The target is a DUF4325 domain-containing protein, whose residues appear without a chain prefix: MGETMIIVAKDFSRAPAGRFISDGPNSGTRFRDDYLVPALNRGDDVVVQLDGVRAYGSSFLDEAFGGLKRMGYAAADLVKRIKLLSSDPSLVAEIRGYWS

The starting antibody Fv has heavy (HC) and light (LC) chains, each numbered sequentially: VH: EVQLVESGGGLVQPGGSLRLSCAASGFTFSNSFFNWVRQAPGKGLEWVGEILHKLADYTTHYAESVKGRFTISRDDSKNSLYLQMNSLKTEDTAVYYCARDPDFVFRDIDPNYDKFPWGQGTTVTVSS VL: DIVMTQTPLSLSVTPGQPASISCKSSQSLQSGIAGIFLNWVLQKPGQSPQRLIYEGSNRASGVPDRFSGSGSGTDFTLKISRVEAEDVGVYYCMQDLDLPTFGQGTKLEIK

The predicted pose of the binder on its target:
Amino acid sequence: MGETMIIVAKDFSRAPAGRFISDGPNSGTRFRDDYLVPALNRGDDVVVQLDGVRAYGSSFLDEAFGGLKRMGYAAADLVKRIKLLSSDPSLVAEIRGYWS
Amino acid sequence: EVQLVESGGGLVQPGGSLRLSCAASGFTFSNSFFNWVRQAPGKGLEWVGEILHKLADYTTHYAESVKGRFTISRDDSKNSLYLQMNSLKTEDTAVYYCARDPDFVFRDIDPNYDKFPWGQGTTVTVSS
Amino acid sequence: DIVMTQTPLSLSVTPGQPASISCKSSQSLQSGIAGIFLNWVLQKPGQSPQRLIYEGSNRASGVPDRFSGSGSGTDFTLKISRVEAEDVGVYYCMQDLDLPTFGQGTKLEIK
């Protein structure tokens, strides 16, 4: 029982984009598989700091966060265990929308 | 040696246009962000805008003071960054610098991830 | 826009002595313990700017270890442990949490 803090702009990329590994190292699949899944599988609550990023691609967000639901994580668990820190409410709403 | 060199500055009348160039060498251009920063005579630094790398679809952002008038572009095949300035005003008079920012997703493969080169600047003067 | 306020605006230091420059932001630049979106830039006389510190405390390549950045939340400090003649110039703090903004600058002179 712990907490994993992920600062997207510092730990991953200042411009996350693309869906698949073939799209690049800043892709949604890479963020999901290398950052989100390991933290969730340890049983941690996950805090994702979204500020400081220059731009987010929609395919990135869909695969990184929506991809968790497609992998079989329950939407209620994702909402409860993943906290999104952002100064942009529309970004948070978009990400939460991928779990609906 | 990492290097940026601006060119294209000059004297232009209000309402005119000018295109600045920035030539890069010594680092991987294609995985870098670039900024334009300006400095009016006797004043501090002012951020003008940025352009992201190809993996981020070359997304651009601009300071409010230049939005709609300035356009940043890049040509990765020529290691070159550009600033198109339209509808120029006297308050646009400044030395214009290009500057490189890394994207830290490349830190494991980019020997220059902690280098932030600036060019020497090119002077734009907007006056009647 | 995030407003960056530097103090002092001018500083005169005897060679070999320490110097300290303060920067305050209008909103927090910190996310967690390590997430700091504050940078320091130096412009020496007649030269282009150069990045000294990124991410609050990391020195850019080639920057001497007498330069250190610290701070948290809205309050940040650049320290020079022993000022040298080559350190003269104008120091700017800059945030990159959002669209970048600079402080007004602090002019460092040797007396």
């Amino acid at each position: 029982m712990g907490e994993t803090m992920i600062i997207v702009a510092k730990d991953f990329s200042r411009a996350p984009a693309g869906r698949f590994i073939s799209d690049g190292p800043n892709s949604g699949t890479r963020f999901r598989d290398d950052y989100l899944v390991p933290a969730l599988n340890r049983g941690d609550d996950v805090v994702v700091q979204l500020d400081g990023v220059r731009a987010y691609g929609s395919s990135f967000l869909d695969e990184a966060f929506g991809g968790l639901k497609r992998m079989g994580y329950a939407a209620a668990d994702l909402v409860k265990r993943i906290k999104l820190l952002s100064s942009d409410p529309s970004l948070v709403a978009e990400i939460r929308g991928y779990w609906s | 040696e990492v290097q940026l060199v601006e060119s294209g500055g000059g004297l232009v009348q209000p309402g005119g246009s000018l295109r600045l160039s920035c030539a890069a060498s010594g680092f991987t251009f294609s995985n870098s962000f670039f900024n334009w920063v300006r400095q009016a005579p006797g004043k501090g630094l002012e951020w003008v805008g940025e352009i992201l790398h190809k993996l981020a679809d070359y997304t651009t952002h601009y300071a409010e003071s230049v939005k709609g008038r300035f356009t940043i572009s890049r040509d990765d095949s020529k290691n070159s960054l550009y600033l198109q300035m339209n509808s120029l005003k006297t308050e646009d008079t400044a030395v214009y610098y290009c500057a490189r920012d890394p994207d830290f997703v490349f830190r494991d493969i980019d020997p220059n991830y902690d280098k932030f080169p600036w060019g020497q600047g090119t002077t734009v003067t907007v006056s009647s | 826009d995030i407003v960056m306020t530097q103090t002092p605006l001018s500083l005169s230091v005897t060679p070999g002595q320490p110097a300290s420059i303060s920067c305050k932001s209008s909103q927090s630049l910190q996310s967690g313990i390590a997430g700091i979106f504050l940078n320091w830039v130096l412009q020496k006389p007649g030269q282009s700017p150069q990045r000294l510190i990124y991410e609050g405390s990391n020195r850019a390549s080639g920057v001497p270890d007498r330069f250190s950045g610290s701070g948290s939340g809205t309050d940040f400090t650049l320290k020079i442990s022993r000022v040298e003649a080559e350190d003269v110039g104008v120091y700017y703090c800059m945030q990159d949490l959002d669209l970048p903004t600079f402080g007004q600058g602090t002019k460092l002179e040797i007396k």

All structures and effects on binding here are computed rather than measured, and reflect how a structure prediction model judges the interface.

## Trial 1

What happens when HC D103Y, LC S31V, LC G32W and LC D96E enter the starting design, the first parent? HC D103 hydrogen-bonds to S13 and the R14 backbone, and LC S31 to Q49. LC G32 grazes M5, while LC D96 forms a salt bridge with R14 and a backbone hydrogen bond to R54.

Predicted binding is greatly reduced, and the parent stays. The variant cannot be placed reliably on the target. Disturbing both aspartates around R14 is a plausible cause, though no change is isolated.

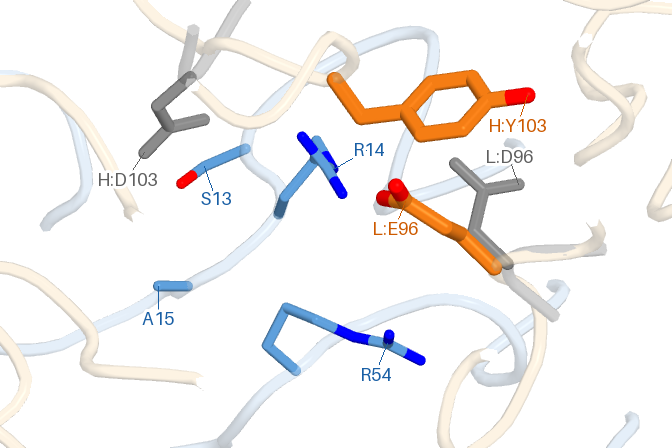
HC D103Y and LC D96E on the parent's pose near S13, R14 and R54, with old side chains gray, new ones orange and target residues blue. Each close-up shows one of several predicted models, with close polar atoms joined by dashes; the text counts only contacts that most of the models share.

## Trial 2

How do HC L52G, LC S31Y, LC I36F and LC F37Y fare? HC L52 rests against R54, LC S31 hydrogen-bonds to Q49, the LC I36 backbone bonds to K10, and LC F37 covers A9, K10 and G52.

The set is predicted to be strongly deleterious and is dropped. No dependable pose emerges. Three larger side chains may crowd the light-chain loop, while glycine removes packing against R54.

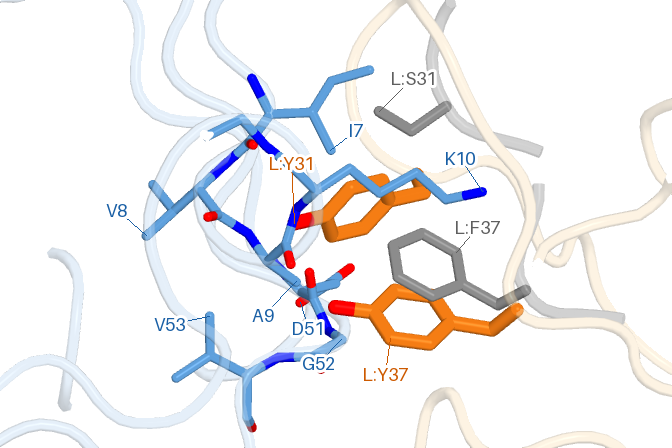
LC S31Y and LC F37Y on the parent's pose near I7, A9, K10 and G52.

## Trial 3

What follows from HC H53W, HC D103Q, HC V105E and LC D98E? HC H53 brushes A15 and N26, and HC D103 holds S13 and R14. HC V105 pairs backbones with F12 and nestles among F12, S13, P25 and N26. The LC D98 backbone bonds to R54.

Predicted affinity is far lower, so the parent remains. The pose is uncertain, but putting a charge into the valine's snug site could be costly.

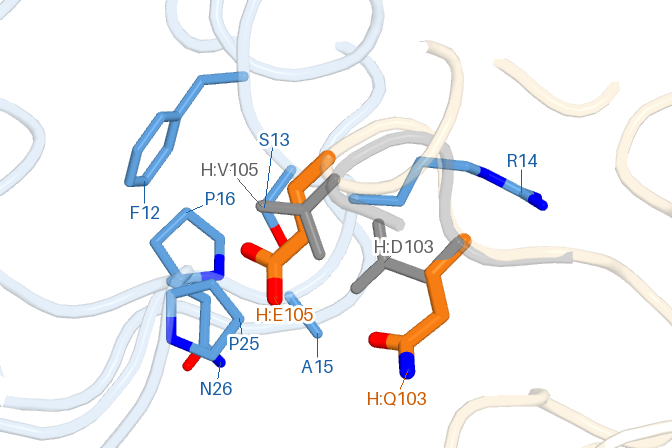
HC V105E and HC D103Q on the parent's pose near F12, S13, R14 and P25.

## Trial 4

What about HC L52E, HC V105Q, LC F37S and LC D96T? The first three replace hydrophobic contacts with R54, the F12 and P25 patch, and the A9 and K10 patch, respectively. LC D96 pairs with the charge of R14.

The variant is set aside, with predicted binding sharply reduced. Its contacts are unreliable, though losing nonpolar packing and a salt bridge together would plausibly explain the result.

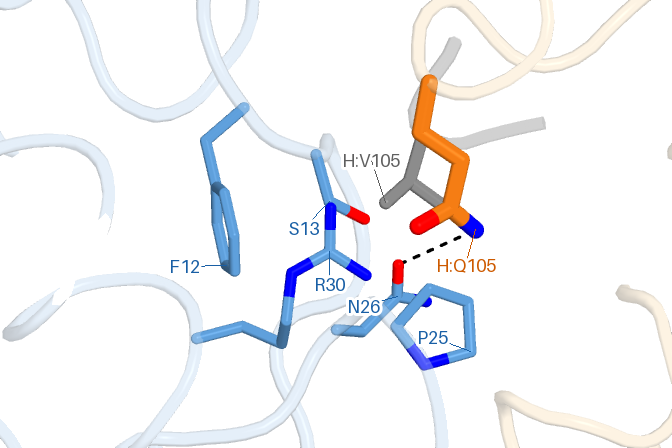
HC V105Q beside F12, S13, P25 and N26.

## Trial 5

How does the interface respond to HC F33D, HC A56M, LC L97N and LC P100Q? HC F33 lies against R14 and A15, and LC L97 against D51. HC A56 skims A15 and A17, as LC P100 does R54.

This combination is predicted to be highly deleterious and is discarded. With no trustworthy pose, the loss of the aromatic face beside R14 is only one candidate explanation.

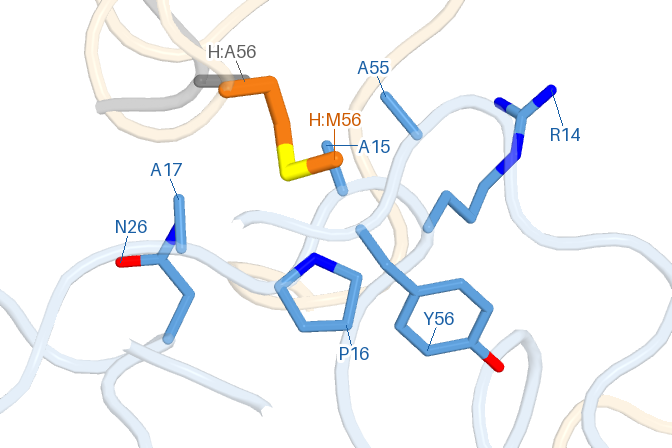
HC A56M on the parent's pose near A15, P16 and A17.

## Trial 6

What do HC E50D, HC D101S, HC R107M and LC G35S do together? HC D101 forms a salt bridge with R14, and HC R107 hydrogen-bonds to the K10 and D11 backbones. HC E50 just reaches R54, and LC G35 lightly meets I7 and K10.

Predicted affinity is much lower, and the parent is kept. The model gives no firm placement, perhaps because two polar links from CDR-H3 are removed.

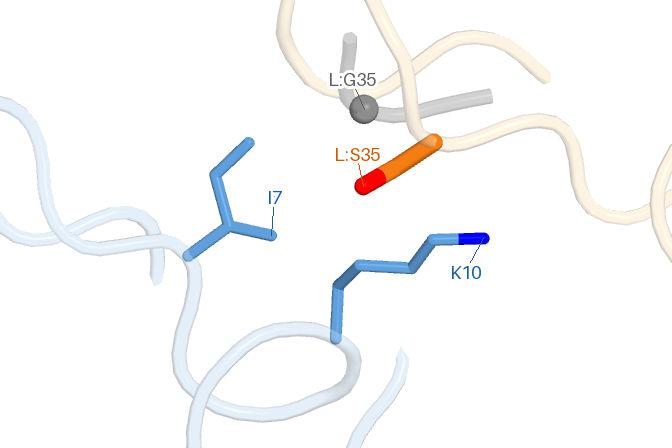
LC G35S beside I7 and K10.

## Trial 7

What is the effect of LC A34L alone? The alanine sits in CDR-L1, in faint contact with I7 and K10.

Predicted binding is severely reduced, so leucine is not kept. There is no reliable pose, and the alanine's slight contacts do not explain so large an effect. A bulky hydrophobic group may suit this loop position poorly.

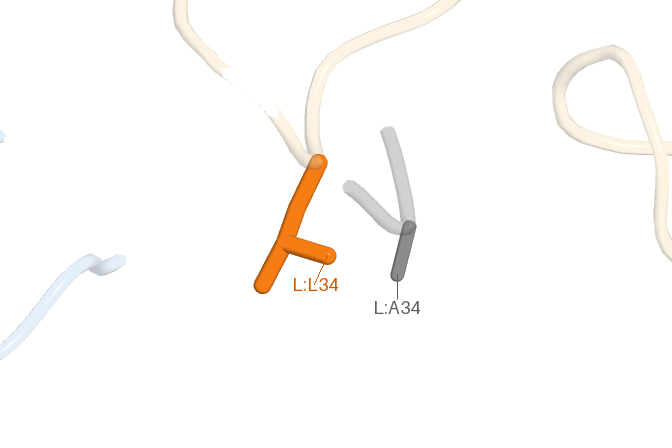
LC A34L, with no target residue near enough to draw.

## Trial 8

How does HC V105H compare with the parent? This CDR-H3 valine bonds to the F12 backbone and fits against F12, S13, P25 and N26.

Histidine is predicted to be strongly deleterious, and valine stays. The complex has no convincing arrangement, suggesting that a larger, more polar ring fits badly where the two backbones meet.

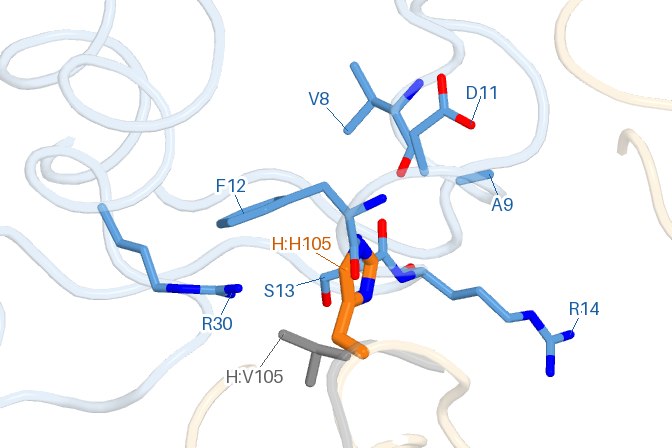
HC V105H on the parent's pose near F12, S13 and R30.

## Trial 9

What comes of HC A56Y? The CDR-H2 alanine makes only glancing contact with A15 and A17.

With tyrosine, predicted affinity is far lower, and the change is dropped. No pose is well supported. The alanine probably occupies a gap too narrow for a ring, so light contact need not mean spare room.

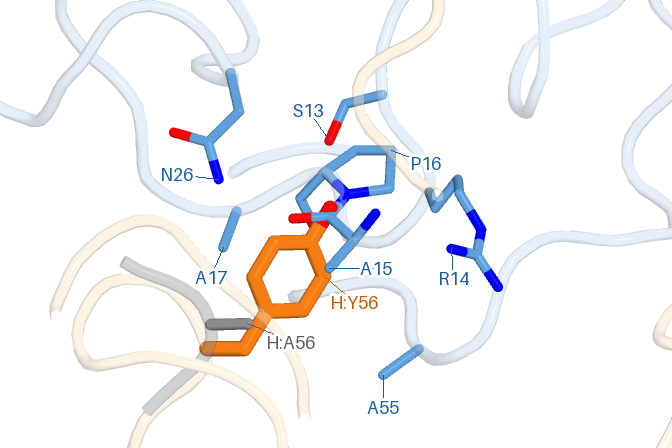
HC A56Y on the parent's pose near A15, P16 and A17.

## Trial 10

What does LC A34D do? It replaces the alanine at the fringe of I7 and K10 with a short acidic side chain.

Predicted binding is improved, and this variant becomes the parent. The aspartate still only grazes I7 and K10, so direct contacts do not explain the gain. Attraction to the positive K10, which leucine could not offer, is a reasonable inference.

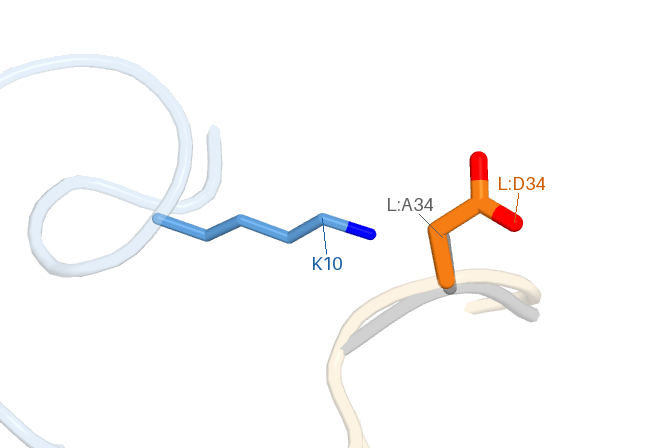
LC A34D beside K10.

## Trial 11

Where do HC L55W, HC D103I, LC G32D and LC L97F lead? HC L55 leans on P25 and N26, HC D103 bonds to S13 and R14, and LC G32 brushes M5. LC L97 contacts D51 and pairs backbones with G52.

They are predicted to be very deleterious and are not carried forward. The pose is unresolved. Isoleucine cannot make the aspartate's side-chain hydrogen bonds, and two new rings may add crowding.

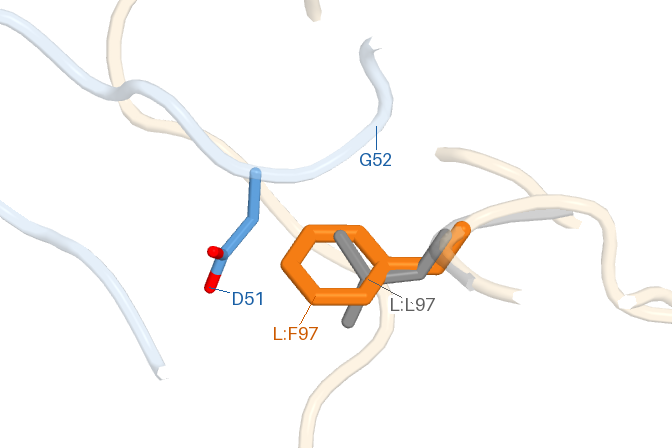
LC L97F on the parent's pose near D51 and G52.

## Trial 12

What happens with HC F104P? Despite its size, this CDR-H3 phenylalanine hardly touches A9 and F12.

Predicted affinity is much higher, making this the new parent. The proline sits against R14, and LC D96 gains a backbone hydrogen bond to that arginine. Lost are the HC D101 salt bridge with R14, the HC T59 contact with A55 and the HC H61 bond to the R54 backbone. Proline restricts the backbone, so it may hold the loop in a shape that fits R14 well enough to outweigh those losses.

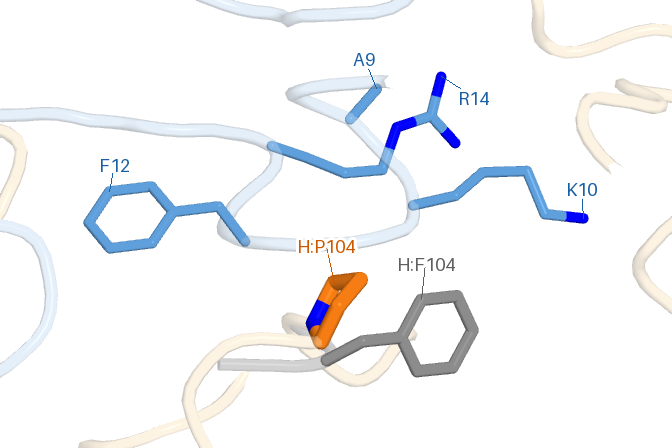
HC F104P among A9, K10, F12 and R14.

## Trial 13

How do HC E50Q, HC L52I, HC V105I and LC F37Q affect the design? HC E50 now forms a salt bridge with R54, which HC L52 also contacts. HC V105 keeps its site by F12, and LC F37 spans A9, K10, R14 and G52.

Predicted binding is heavily reduced, leaving the parent in place. No credible pose results. Neutralizing the partner of R54 or enlarging the valine could be responsible, but the effects cannot be separated.

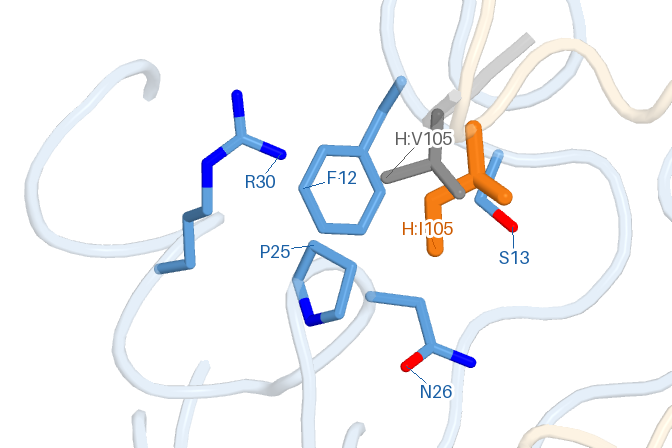
HC V105I on the parent's pose near F12, S13, P25 and N26.

## Trial 14

What results from LC S31L, LC G35S, LC I36L and LC L99Q? LC S31 hydrogen-bonds to Q49. The others make marginal contacts: LC G35 with I7 and K10, LC I36 with K10, and LC L99 with R54.

The set is predicted to be beneficial, and all four changes join the parent. LC L31 lies across I7, Q49 and D51, LC S35 meets I7 and K10, and the LC L36 backbone bonds to K10. LC Q99 only skims R54. Elsewhere, HC L55 gains contact with G24, and LC L97 loses its packing with D51. Leucine's broader coverage of the target's strands may drive the gain, though it is not tested alone.

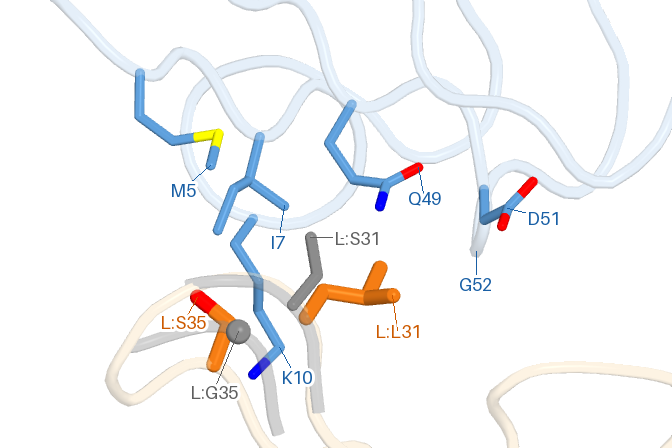
LC S31L and LC G35S near I7, K10, Q49 and D51.

## Trial 15

What does LC S35A bring? The serine rests against I7 and K10, and alanine lacks its hydroxyl.

Predicted binding is essentially unchanged, so the parent keeps serine. Alanine touches the same two residues. K10 gains a salt bridge and a backbone hydrogen bond from LC D34 while losing contacts with LC L36, LC F37 and LC E55. The hydroxyl appears dispensable.

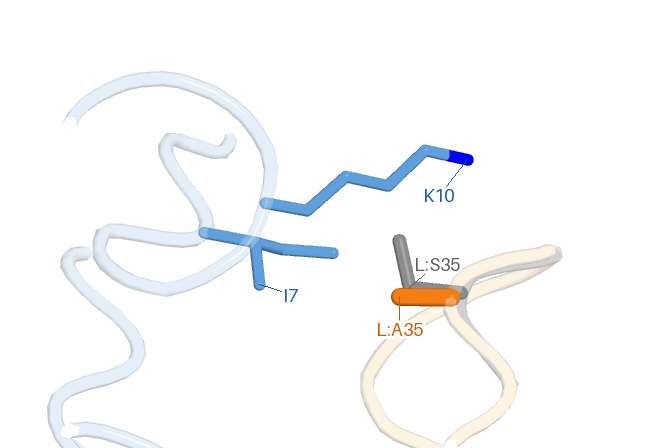
LC S35A beside I7 and K10.

## Trial 16

And LC S35G? This removes the side chain lying against I7 and K10, restoring the starting residue.

The change is predicted to be about neutral and is not adopted. Glycine makes only faint contact, the LC L36 bond to K10 disappears, and LC F37 loses its packing with K10 and G52. This suggests that the serine contributes little to the gain in trial 14.

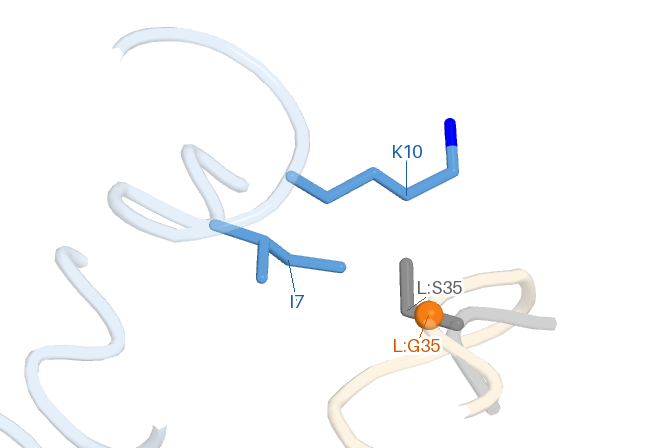
LC S35G beside I7 and K10.

## Trial 17

How does LC L36T fare? The leucine hydrogen-bonds to K10 through its backbone.

Predicted affinity is about the same, and leucine stays. Threonine has no steady target contact, and LC F37 and LC E55 no longer press against K10. A new backbone bond from LC D34 to K10 may compensate, as though the loop has several ways to hold this lysine.

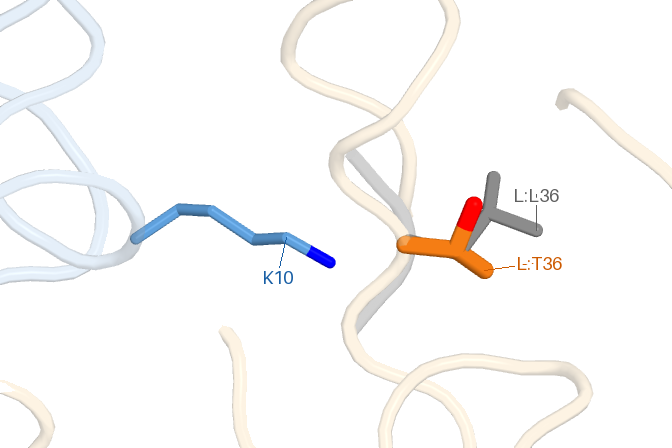
LC L36T beside K10.

## Trial 18

What is the effect of LC F37R? The phenylalanine ring contacts A9, K10, R14 and G52.

Arginine is predicted to be roughly neutral, and the parent stands. It lies against R14 despite their like charges. Backbone bonds form from LC L31 to Q49 and from LC D34 to K10, while the LC L36 bond to K10 and the contacts of HC L55 with G24 and HC H61 with R54 are lost. Arginines can stack their flat ends, which might partly replace the ring's packing.

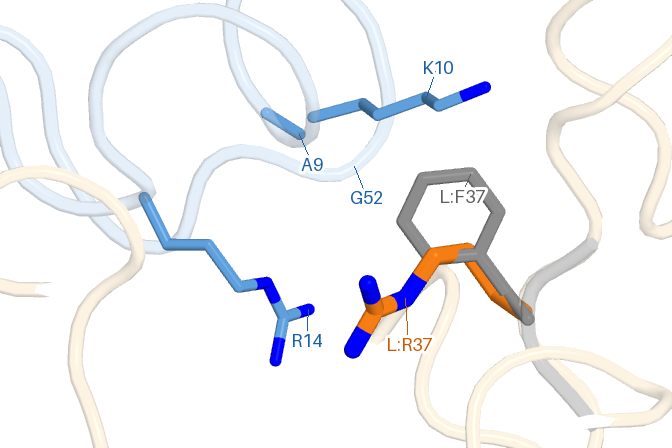
LC F37R among A9, K10, R14 and G52.

## What does this target want from a binder?

The best design is the variant from trial 14, with far higher predicted affinity than the start. It carries HC F104P, LC S31L, LC A34D, LC G35S, LC I36L and LC L99Q: VH: EVQLVESGGGLVQPGGSLRLSCAASGFTFSNSFFNWVRQAPGKGLEWVGEILHKLADYTTHYAESVKGRFTISRDDSKNSLYLQMNSLKTEDTAVYYCARDPDPVFRDIDPNYDKFPWGQGTTVTVSS VL: DIVMTQTPLSLSVTPGQPASISCKSSQSLQLGIDSLFLNWVLQKPGQSPQRLIYEGSNRASGVPDRFSGSGSGTDFTLKISRVEAEDVGVYYCMQDLDQPTFGQGTKLEIK

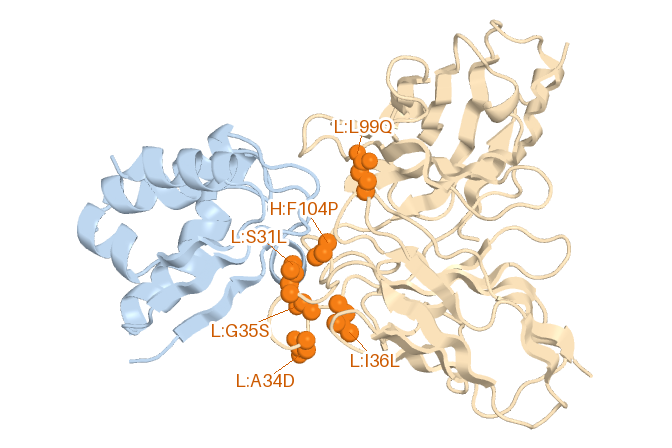
The final complex, with the target pale blue, the binder pale orange and side chains that differ from the start as orange spheres.

The predictions favor surrounding two of the target's loop arginines with acidic and nonpolar partners. R14 pairs with LC D96 and rests against HC F33, HC P104 and LC F37, while HC D103 bonds to its backbone and to S13. R54 pairs with HC E50 and lies against HC L52 and HC H61. In CDR-H3, the favored residues are proline at HC 104, the largest predicted gain from one change, and a compact valine at HC 105 beside the F12 backbone. HC L55 and HC F106 cover P25.

In CDR-L1, the predictions favor aspartate at LC 34 near K10 and, less certainly, leucine at LC 31 over I7 and Q49. LC 35, LC 36 and LC 37 tolerate the single changes tried.

They argue against histidine at HC 105 and against bulky replacements such as tyrosine at HC 56 or leucine at LC 34. Altering the acidic partners of R14 and R54 also looks risky, although that evidence comes only from combined changes.